The target is a cyanobacterial protein containing a FeoC-type helix-turn-helix domain, annotated as a transcriptional regulator.

Target sequence: MILTEIQNFLINYHRVSLAEMEQHFHMDGDALRQMLNKLIKKGRVRKLSKAEKCHSCTSCNPETLEFYEWIDRASH

The site takes in helical residues N8, F9, I11, N12, Y13, E20, Q23 and H24, strand residues R15, V16, E69 and W70, and loop residues H14 and D72. The binder is a 117-residue nanobody that starts without a reliably modelled position on the target.

Starting binder: QVQLAESGGGLVQPGGSLRLSCSASGGDFINYIMGWYRQAPGKQRELVASIPAGDDRRTNYADSVKGRFTISRDNVEKRVYLEMNNLKPEDTAVYYCNAKRPFSEYWGQGTQVTVSS

Modelled complex:
Amino acid sequence: MILTEIQNFLINYHRVSLAEMEQHFHMDGDALRQMLNKLIKKGRVRKLSKAEKCHSCTSCNPETLEFYEWIDRASH
Amino acid sequence: QVQLAESGGGLVQPGGSLRLSCSASGGDFINYIMGWYRQAPGKQRELVASIPAGDDRRTNYADSVKGRFTISRDNVEKRVYLEMNNLKPEDTAVYYCNAKRPFSEYWGQGTQVTVSS
């Protein structure tokens, strides 16, 4: 139910921050991280490294640096 | 804040080709869904093509342009392209670059494409 909604959100936007998910779902970050970890274990989602999301960013806010990306297995 | 600038529009004959370019500045380009929209006179703006954030290349196209148009992005140069082949008079419109996140959306100024004999 909520895990499916989180998955669909990531499918639609491909890359989303934890803060964006907190705002959209009205959930705290720890609850979201637990659900995202389930998707990561299934190989459906990955957490971006700091370098991947801030490669060209010189003013990144550390509090918004947690990004998650949908893994599109159909394109491989 | 993201600023977008389109280029590459012009007059072309039916069956011809054009390549539109969109330059982005500001923000984290790689994290935006990029898209091309078009608006013909007296019509609503419509999605032409979109390409997801990141390095994945799952693209989406309007039915009217499938097989003729190709969207691509260059995350290093912060550019998005629309390659348009086999152009038809009904493709005549102002084409707009779009950058989208869940709570932010930005548009370019538009570039005119005219397909006429």

Both chains are numbered sequentially, without an antibody numbering scheme. All structures and binding outcomes here are computed, and none is measured in a laboratory. Each mutant carries replacements in the binder and is compared with the reference, the best design so far.

## Mutant 1: R101K

R101, in CDR3, has no dependable contacts while the starting placement is uncertain. How does R101K alter recognition of the target?

Prediction: Recognition worsens. Lysine keeps the positive charge, but the placement stays uncertain, so contacts cannot explain the decline.

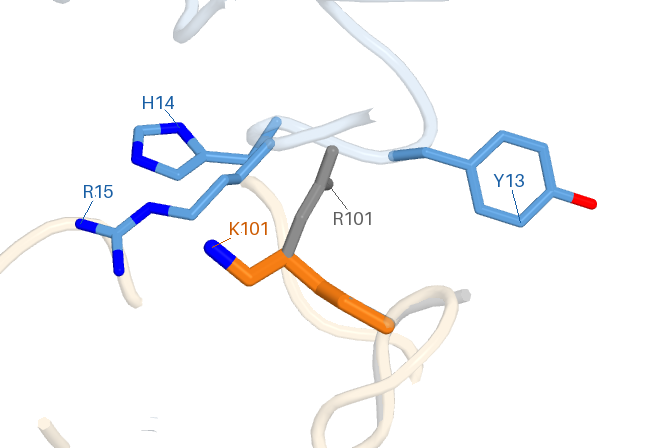
R101K near target Y13, H14 and R15, with the old binder overlaid on the new pose, the old side chain gray, the new one orange and target residues blue. In every panel, a dashed line is a polar contact in that particular model; the text goes by what most predictions agree on, which may be fewer bonds.

## Mutant 2: R101T

R101T shortens the same arginine and removes its charge. How should it rank against the reference?

Prediction: Below the reference. Again there is no trustworthy structure to interpret.

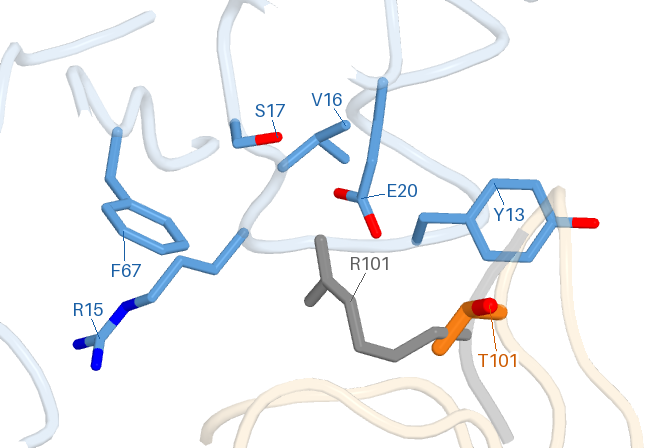
R101T near target Y13, R15, V16, E20 and F67.

## Mutant 3: I33Y

I33, in CDR1, also has no established partners. Would we expect I33Y to bind better or worse?

Prediction: Better. Y33 rests against target N12 and Y13, and its broad ring probably covers them in a way isoleucine cannot. This mutant becomes the reference.

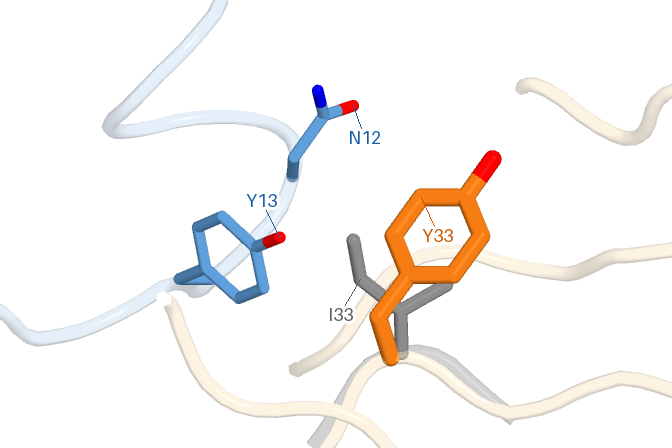
I33Y near target N12 and Y13, with the old binder overlaid on the new pose.

## Mutant 4: N31Y

N31, in CDR1, only grazes target Y13, H14 and R15. What is the verdict on N31Y?

Prediction: Favorable, with stronger binding. Y31 lies against target H14 and R15 and hydrogen-bonds to R15. Aromatic rings pair well with histidine and arginine, which may explain the gain. N31Y is carried forward.

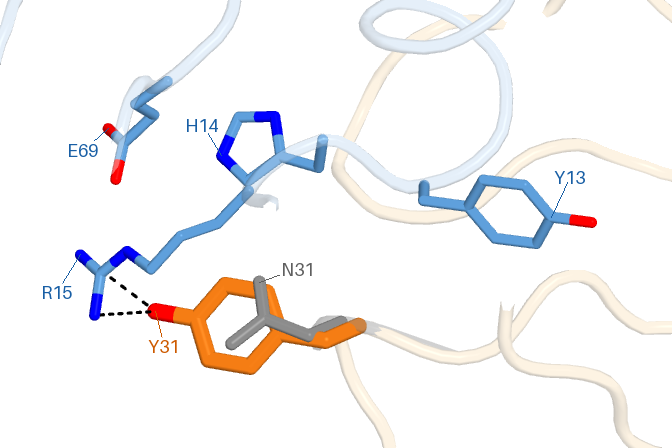
N31Y near target Y13, H14, R15 and E69.

## Mutant 5: A53V

A53, in CDR2, touches target Y13 and forms a backbone-to-backbone hydrogen bond with target N12. Does A53V gain or lose predicted affinity?

Prediction: It loses a great deal, and the binder can no longer be placed reliably. Backbones this close probably leave little room beyond alanine's methyl group.

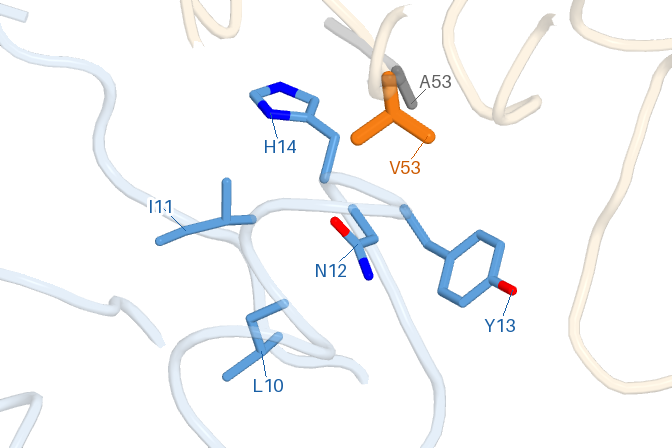
A53V overlaid on the earlier pose, near target L10, I11, N12, Y13 and H14.

## Mutant 6: P52T and D56T

In CDR2, P52 contacts target N12. D56 touches target I11 and makes a backbone hydrogen bond to target D72, bringing two negative charges close. Do P52T and D56T together compromise recognition?

Prediction: No, recognition improves greatly. T52 meets both I11 and N12 of the target. T56 keeps the I11 contact and hydrogen-bonds to target W70 and D72, while binder D55 gains a backbone hydrogen bond to D72. Reduced repulsion and a better-seated loop are plausible causes, but neither replacement can be credited alone. Both enter the reference.

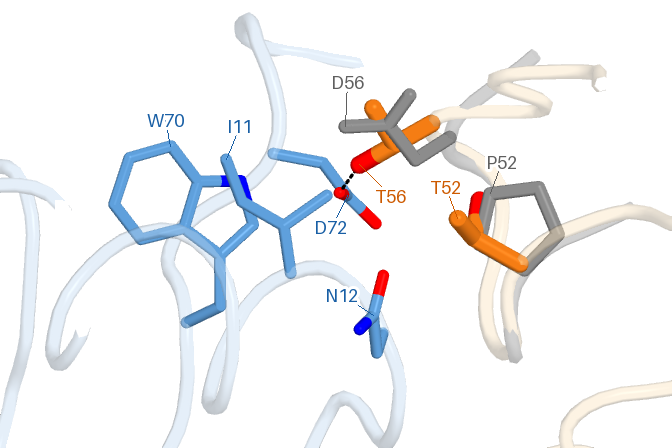
P52T and D56T near target I11, N12, W70 and D72.

## Mutant 7: T52Y

T52 sits against target I11 and N12. How does T52Y alter recognition?

Prediction: Recognition worsens sharply. Tyrosine touches the same pair, but binder D55 moves away from target D72, losing its hydrogen bond, and binder T56 loses target I11. The ring seems to displace the rest of the loop.

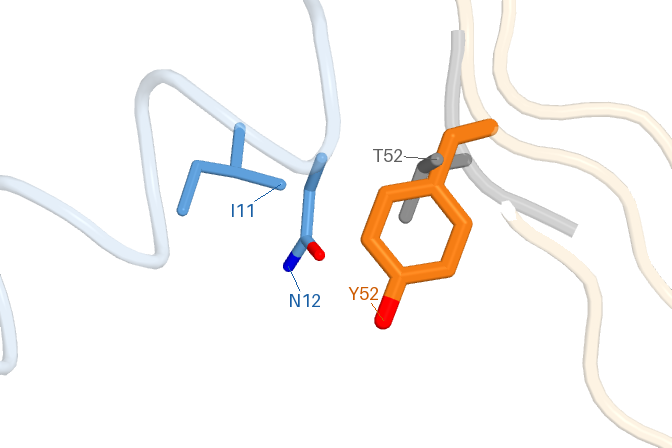
T52Y near target I11 and N12.

## Mutant 8: T56Y

T56 touches target I11 and hydrogen-bonds to target W70 and D72. Where should T56Y rank?

Prediction: About level with the reference. Y56 contacts all three and has a backbone hydrogen bond to D72. Added surface may offset the lost bond to W70. The reference keeps T56.

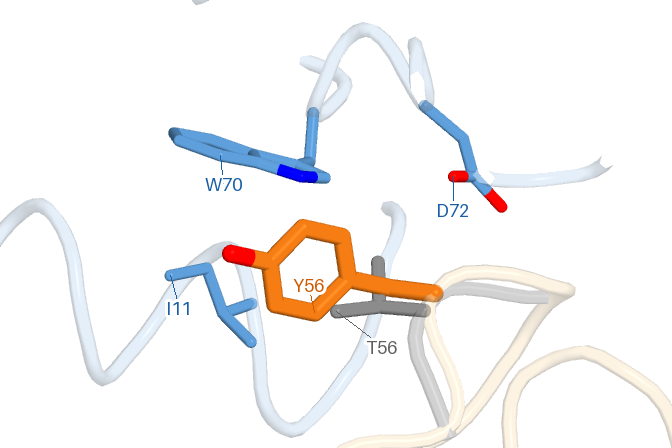
T56Y near target I11, W70 and D72.

## Mutant 9: T52I

T52I puts a branched, nonpolar side chain where threonine meets target I11 and N12. Should it bind better or worse?

Prediction: Worse. Both contacts persist, but as with tyrosine, binder D55 loses its bond to target D72 and binder T56 loses target I11. Even modest extra bulk appears to unsettle CDR2.

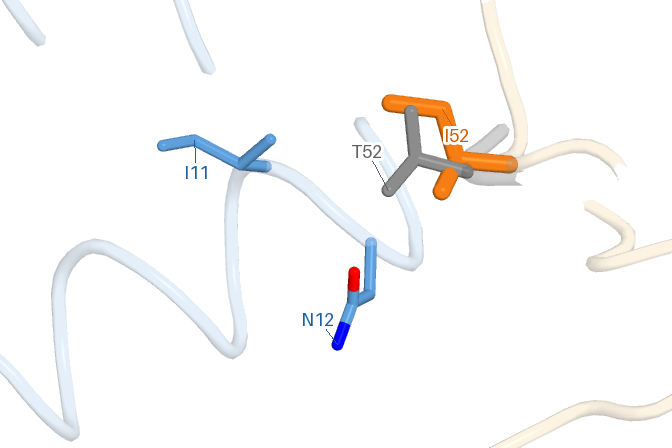
T52I near target I11 and N12.

## Mutant 10: A53W

A53 lies against target Y13, its backbone bonded to that of target N12. What is the verdict on A53W?

Prediction: Strongly unfavorable, with much weaker binding and no dependable placement. As with valine, crowding is the likely cause.

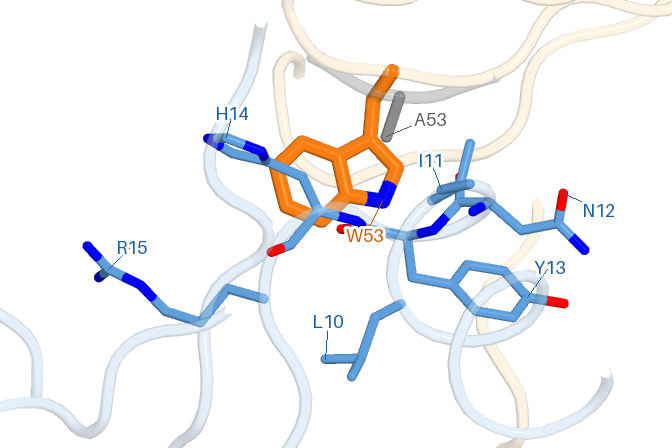
A53W overlaid on the earlier pose, near target I11, N12, Y13, H14 and R15.

## Mutant 11: R101G

In the current reference, R101 hydrogen-bonds to the backbone of target Y13 and R15 and forms a salt bridge with target E20. Does R101G gain or lose predicted affinity?

Prediction: It loses heavily, and the complex becomes uncertain. Arginine's guanidinium group can serve backbone oxygens and a carboxylate at once, so removing it probably removes an anchor.

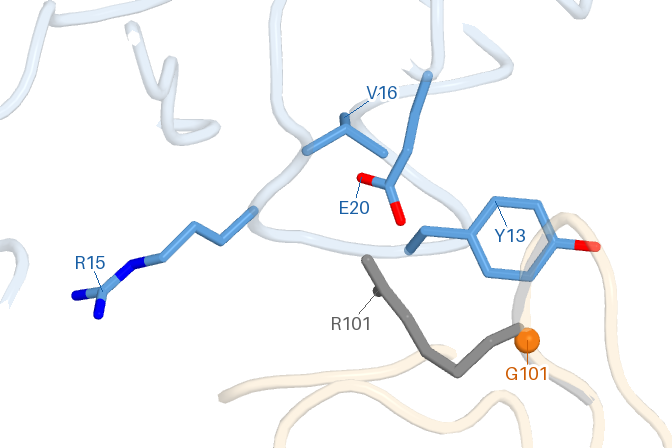
R101G near target Y13, R15, V16 and E20.

## Mutant 12: R58N

R58, in CDR2, hydrogen-bonds to target N8 and leans on target I11. Does R58N compromise recognition?

Prediction: No, recognition is essentially unaffected. N58 loses the bond and just brushes I11, suggesting that these contacts contribute little. R58 stays.

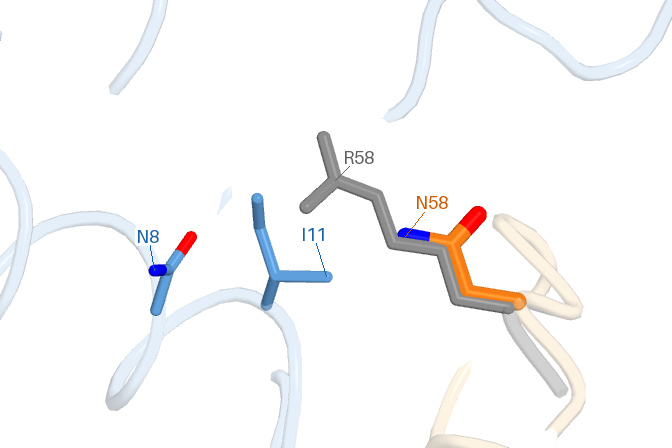
R58N near target N8 and I11.

## Mutant 13: Y33G

Y33 covers target N12 and Y13. How does Y33G alter recognition?

Prediction: Recognition worsens greatly. Glycine hardly reaches either residue, and binder T56 loses its bond to target W70. The ring may both fill this space and steady CDR2.

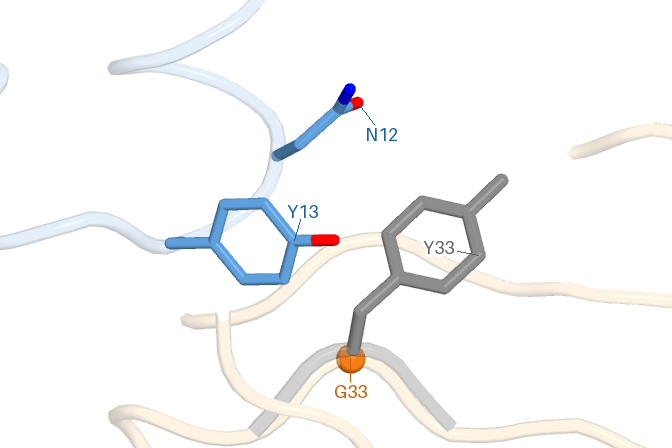
Y33G near target N12 and Y13.

## Mutant 14: R101W and P102G

R101 links target Y13, R15 and E20, while its CDR3 neighbour P102 nestles against target F9, Y13 and E20. How should R101W with P102G rank?

Prediction: Far below the reference, with no reliable placement. Losing arginine's charge and proline's rigidity could each matter, and this mutant cannot separate them.

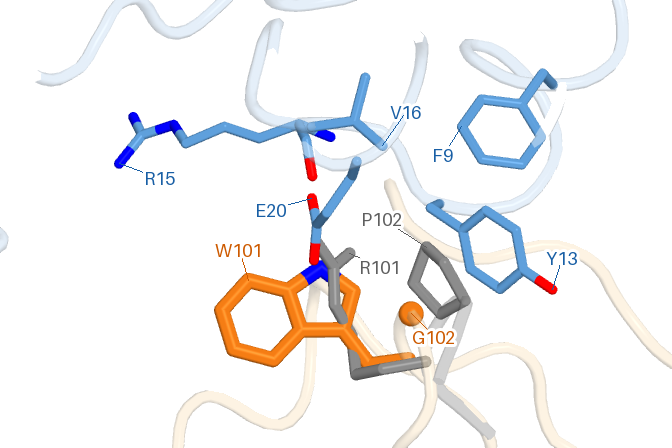
R101W and P102G overlaid on the earlier pose, near target F9, Y13, R15, V16 and E20.

## Mutant 15: A53D

A53D introduces a charge where alanine meets target N12 and Y13. Should it bind better or worse?

Prediction: Much worse, and the modelled position is no longer trustworthy. Hydrophobic, aromatic and acidic replacements all fare badly here, pointing to size as the shared problem.

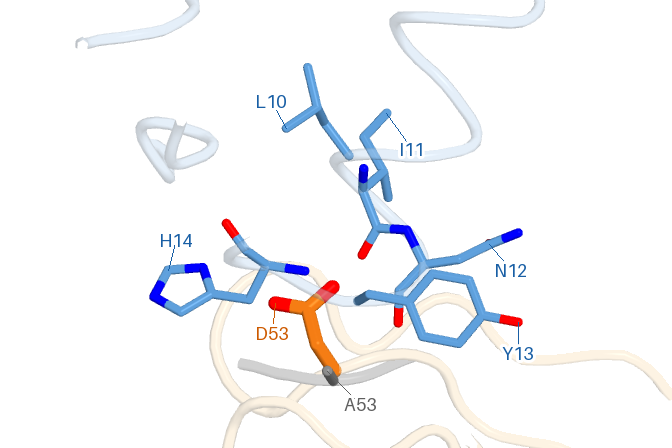
A53D overlaid on the earlier pose, near target L10, I11, N12, Y13 and H14.

## Mutant 16: Y31F

Y31 lies against target H14 and R15 and hydrogen-bonds to R15. What is the verdict on Y31F?

Prediction: Indifferent, with no real change. F31 keeps both contacts without the hydrogen bond, so the ring seems to matter more than the hydroxyl. Binder D55 also sits farther from the like charge of target D72. The reference keeps Y31.

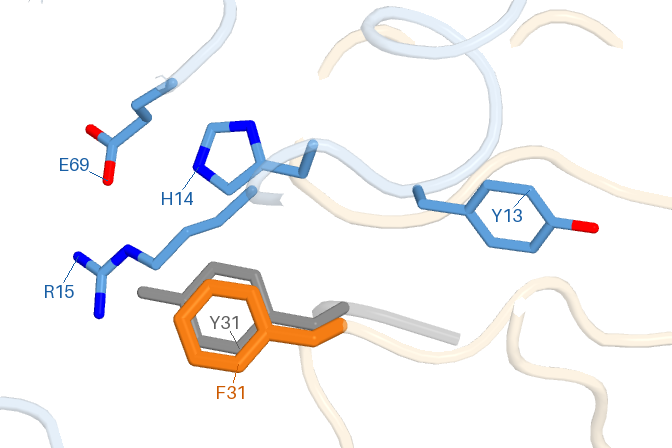
Y31F near target Y13, H14, R15 and E69.

## Mutant 17: R101Y

R101 pairs with target E20 and the backbone of target Y13 and R15. Does R101Y gain or lose predicted affinity?

Prediction: It loses substantially, leaving the placement unresolved. Tyrosine's single neutral hydroxyl presumably cannot reproduce arginine's network. Since lysine also fell short in the starting design, charge alone may not suffice either.

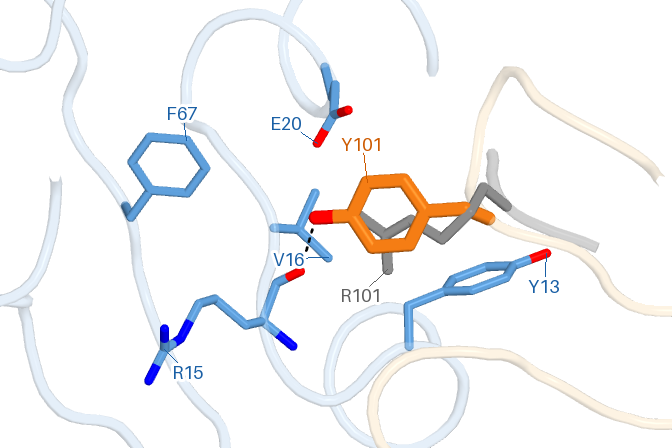
R101Y near target Y13, R15, V16, E20 and F67.

## Mutant 18: G54V and P102L

G54, in CDR2, lightly touches target H14 and D72, and P102 fits against target F9, Y13 and E20. Do G54V and P102L together compromise recognition?

Prediction: Yes, severely, and no dependable complex emerges. Valine may strain the CDR2 turn, or leucine may reshape CDR3, but neither is tested alone.

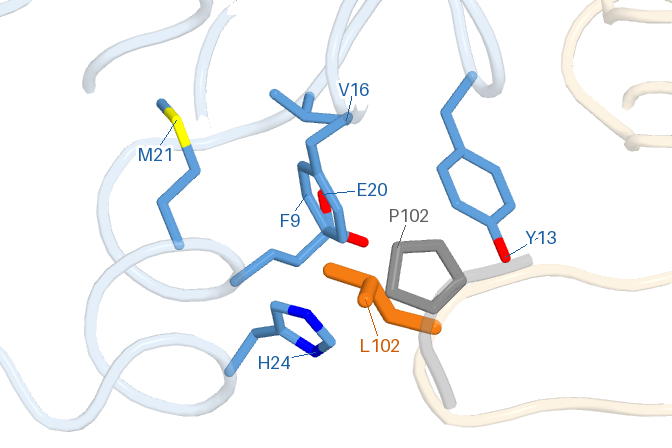
P102L near target F9, Y13, V16, E20, M21 and H24.

## What the target wants

The best design is mutant 6, carrying N31Y, I33Y, P52T and D56T. It is predicted to bind far better than the starting design, with a confidently modelled interface.

Final binder: QVQLAESGGGLVQPGGSLRLSCSASGGDFIYYYMGWYRQAPGKQRELVASITAGDTRRTNYADSVKGRFTISRDNVEKRVYLEMNNLKPEDTAVYYCNAKRPFSEYWGQGTQVTVSS

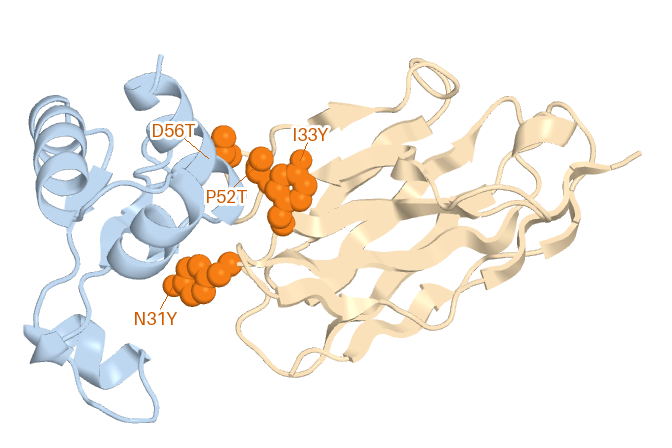
The final complex, with the target pale blue, the binder pale orange and side chains that differ from the start as orange spheres.

In CDR1, the predictions favor aromatic rings: tyrosine or phenylalanine at 31 against target H14 and R15, and tyrosine at 33 over target N12 and Y13.

In CDR2, they favor compact residues beside target I11, N12 and Y13, with threonine at 52 and alanine at 53. Position 56 accepts neutral threonine or tyrosine near target W70 and D72, and position 58 tolerates asparagine in place of arginine.

In CDR3, they favor arginine at 101, bridging target E20 and the backbone of target Y13 and R15. Keeping binder P102 and G54 is prudent, though both are changed only in double mutants. Binder F103 meets target E20, Q23 and H24 but is untested.

Above all, the predictions argue against adding bulk at binder positions 52 or 53, removing the ring at 33, or replacing the arginine at 101.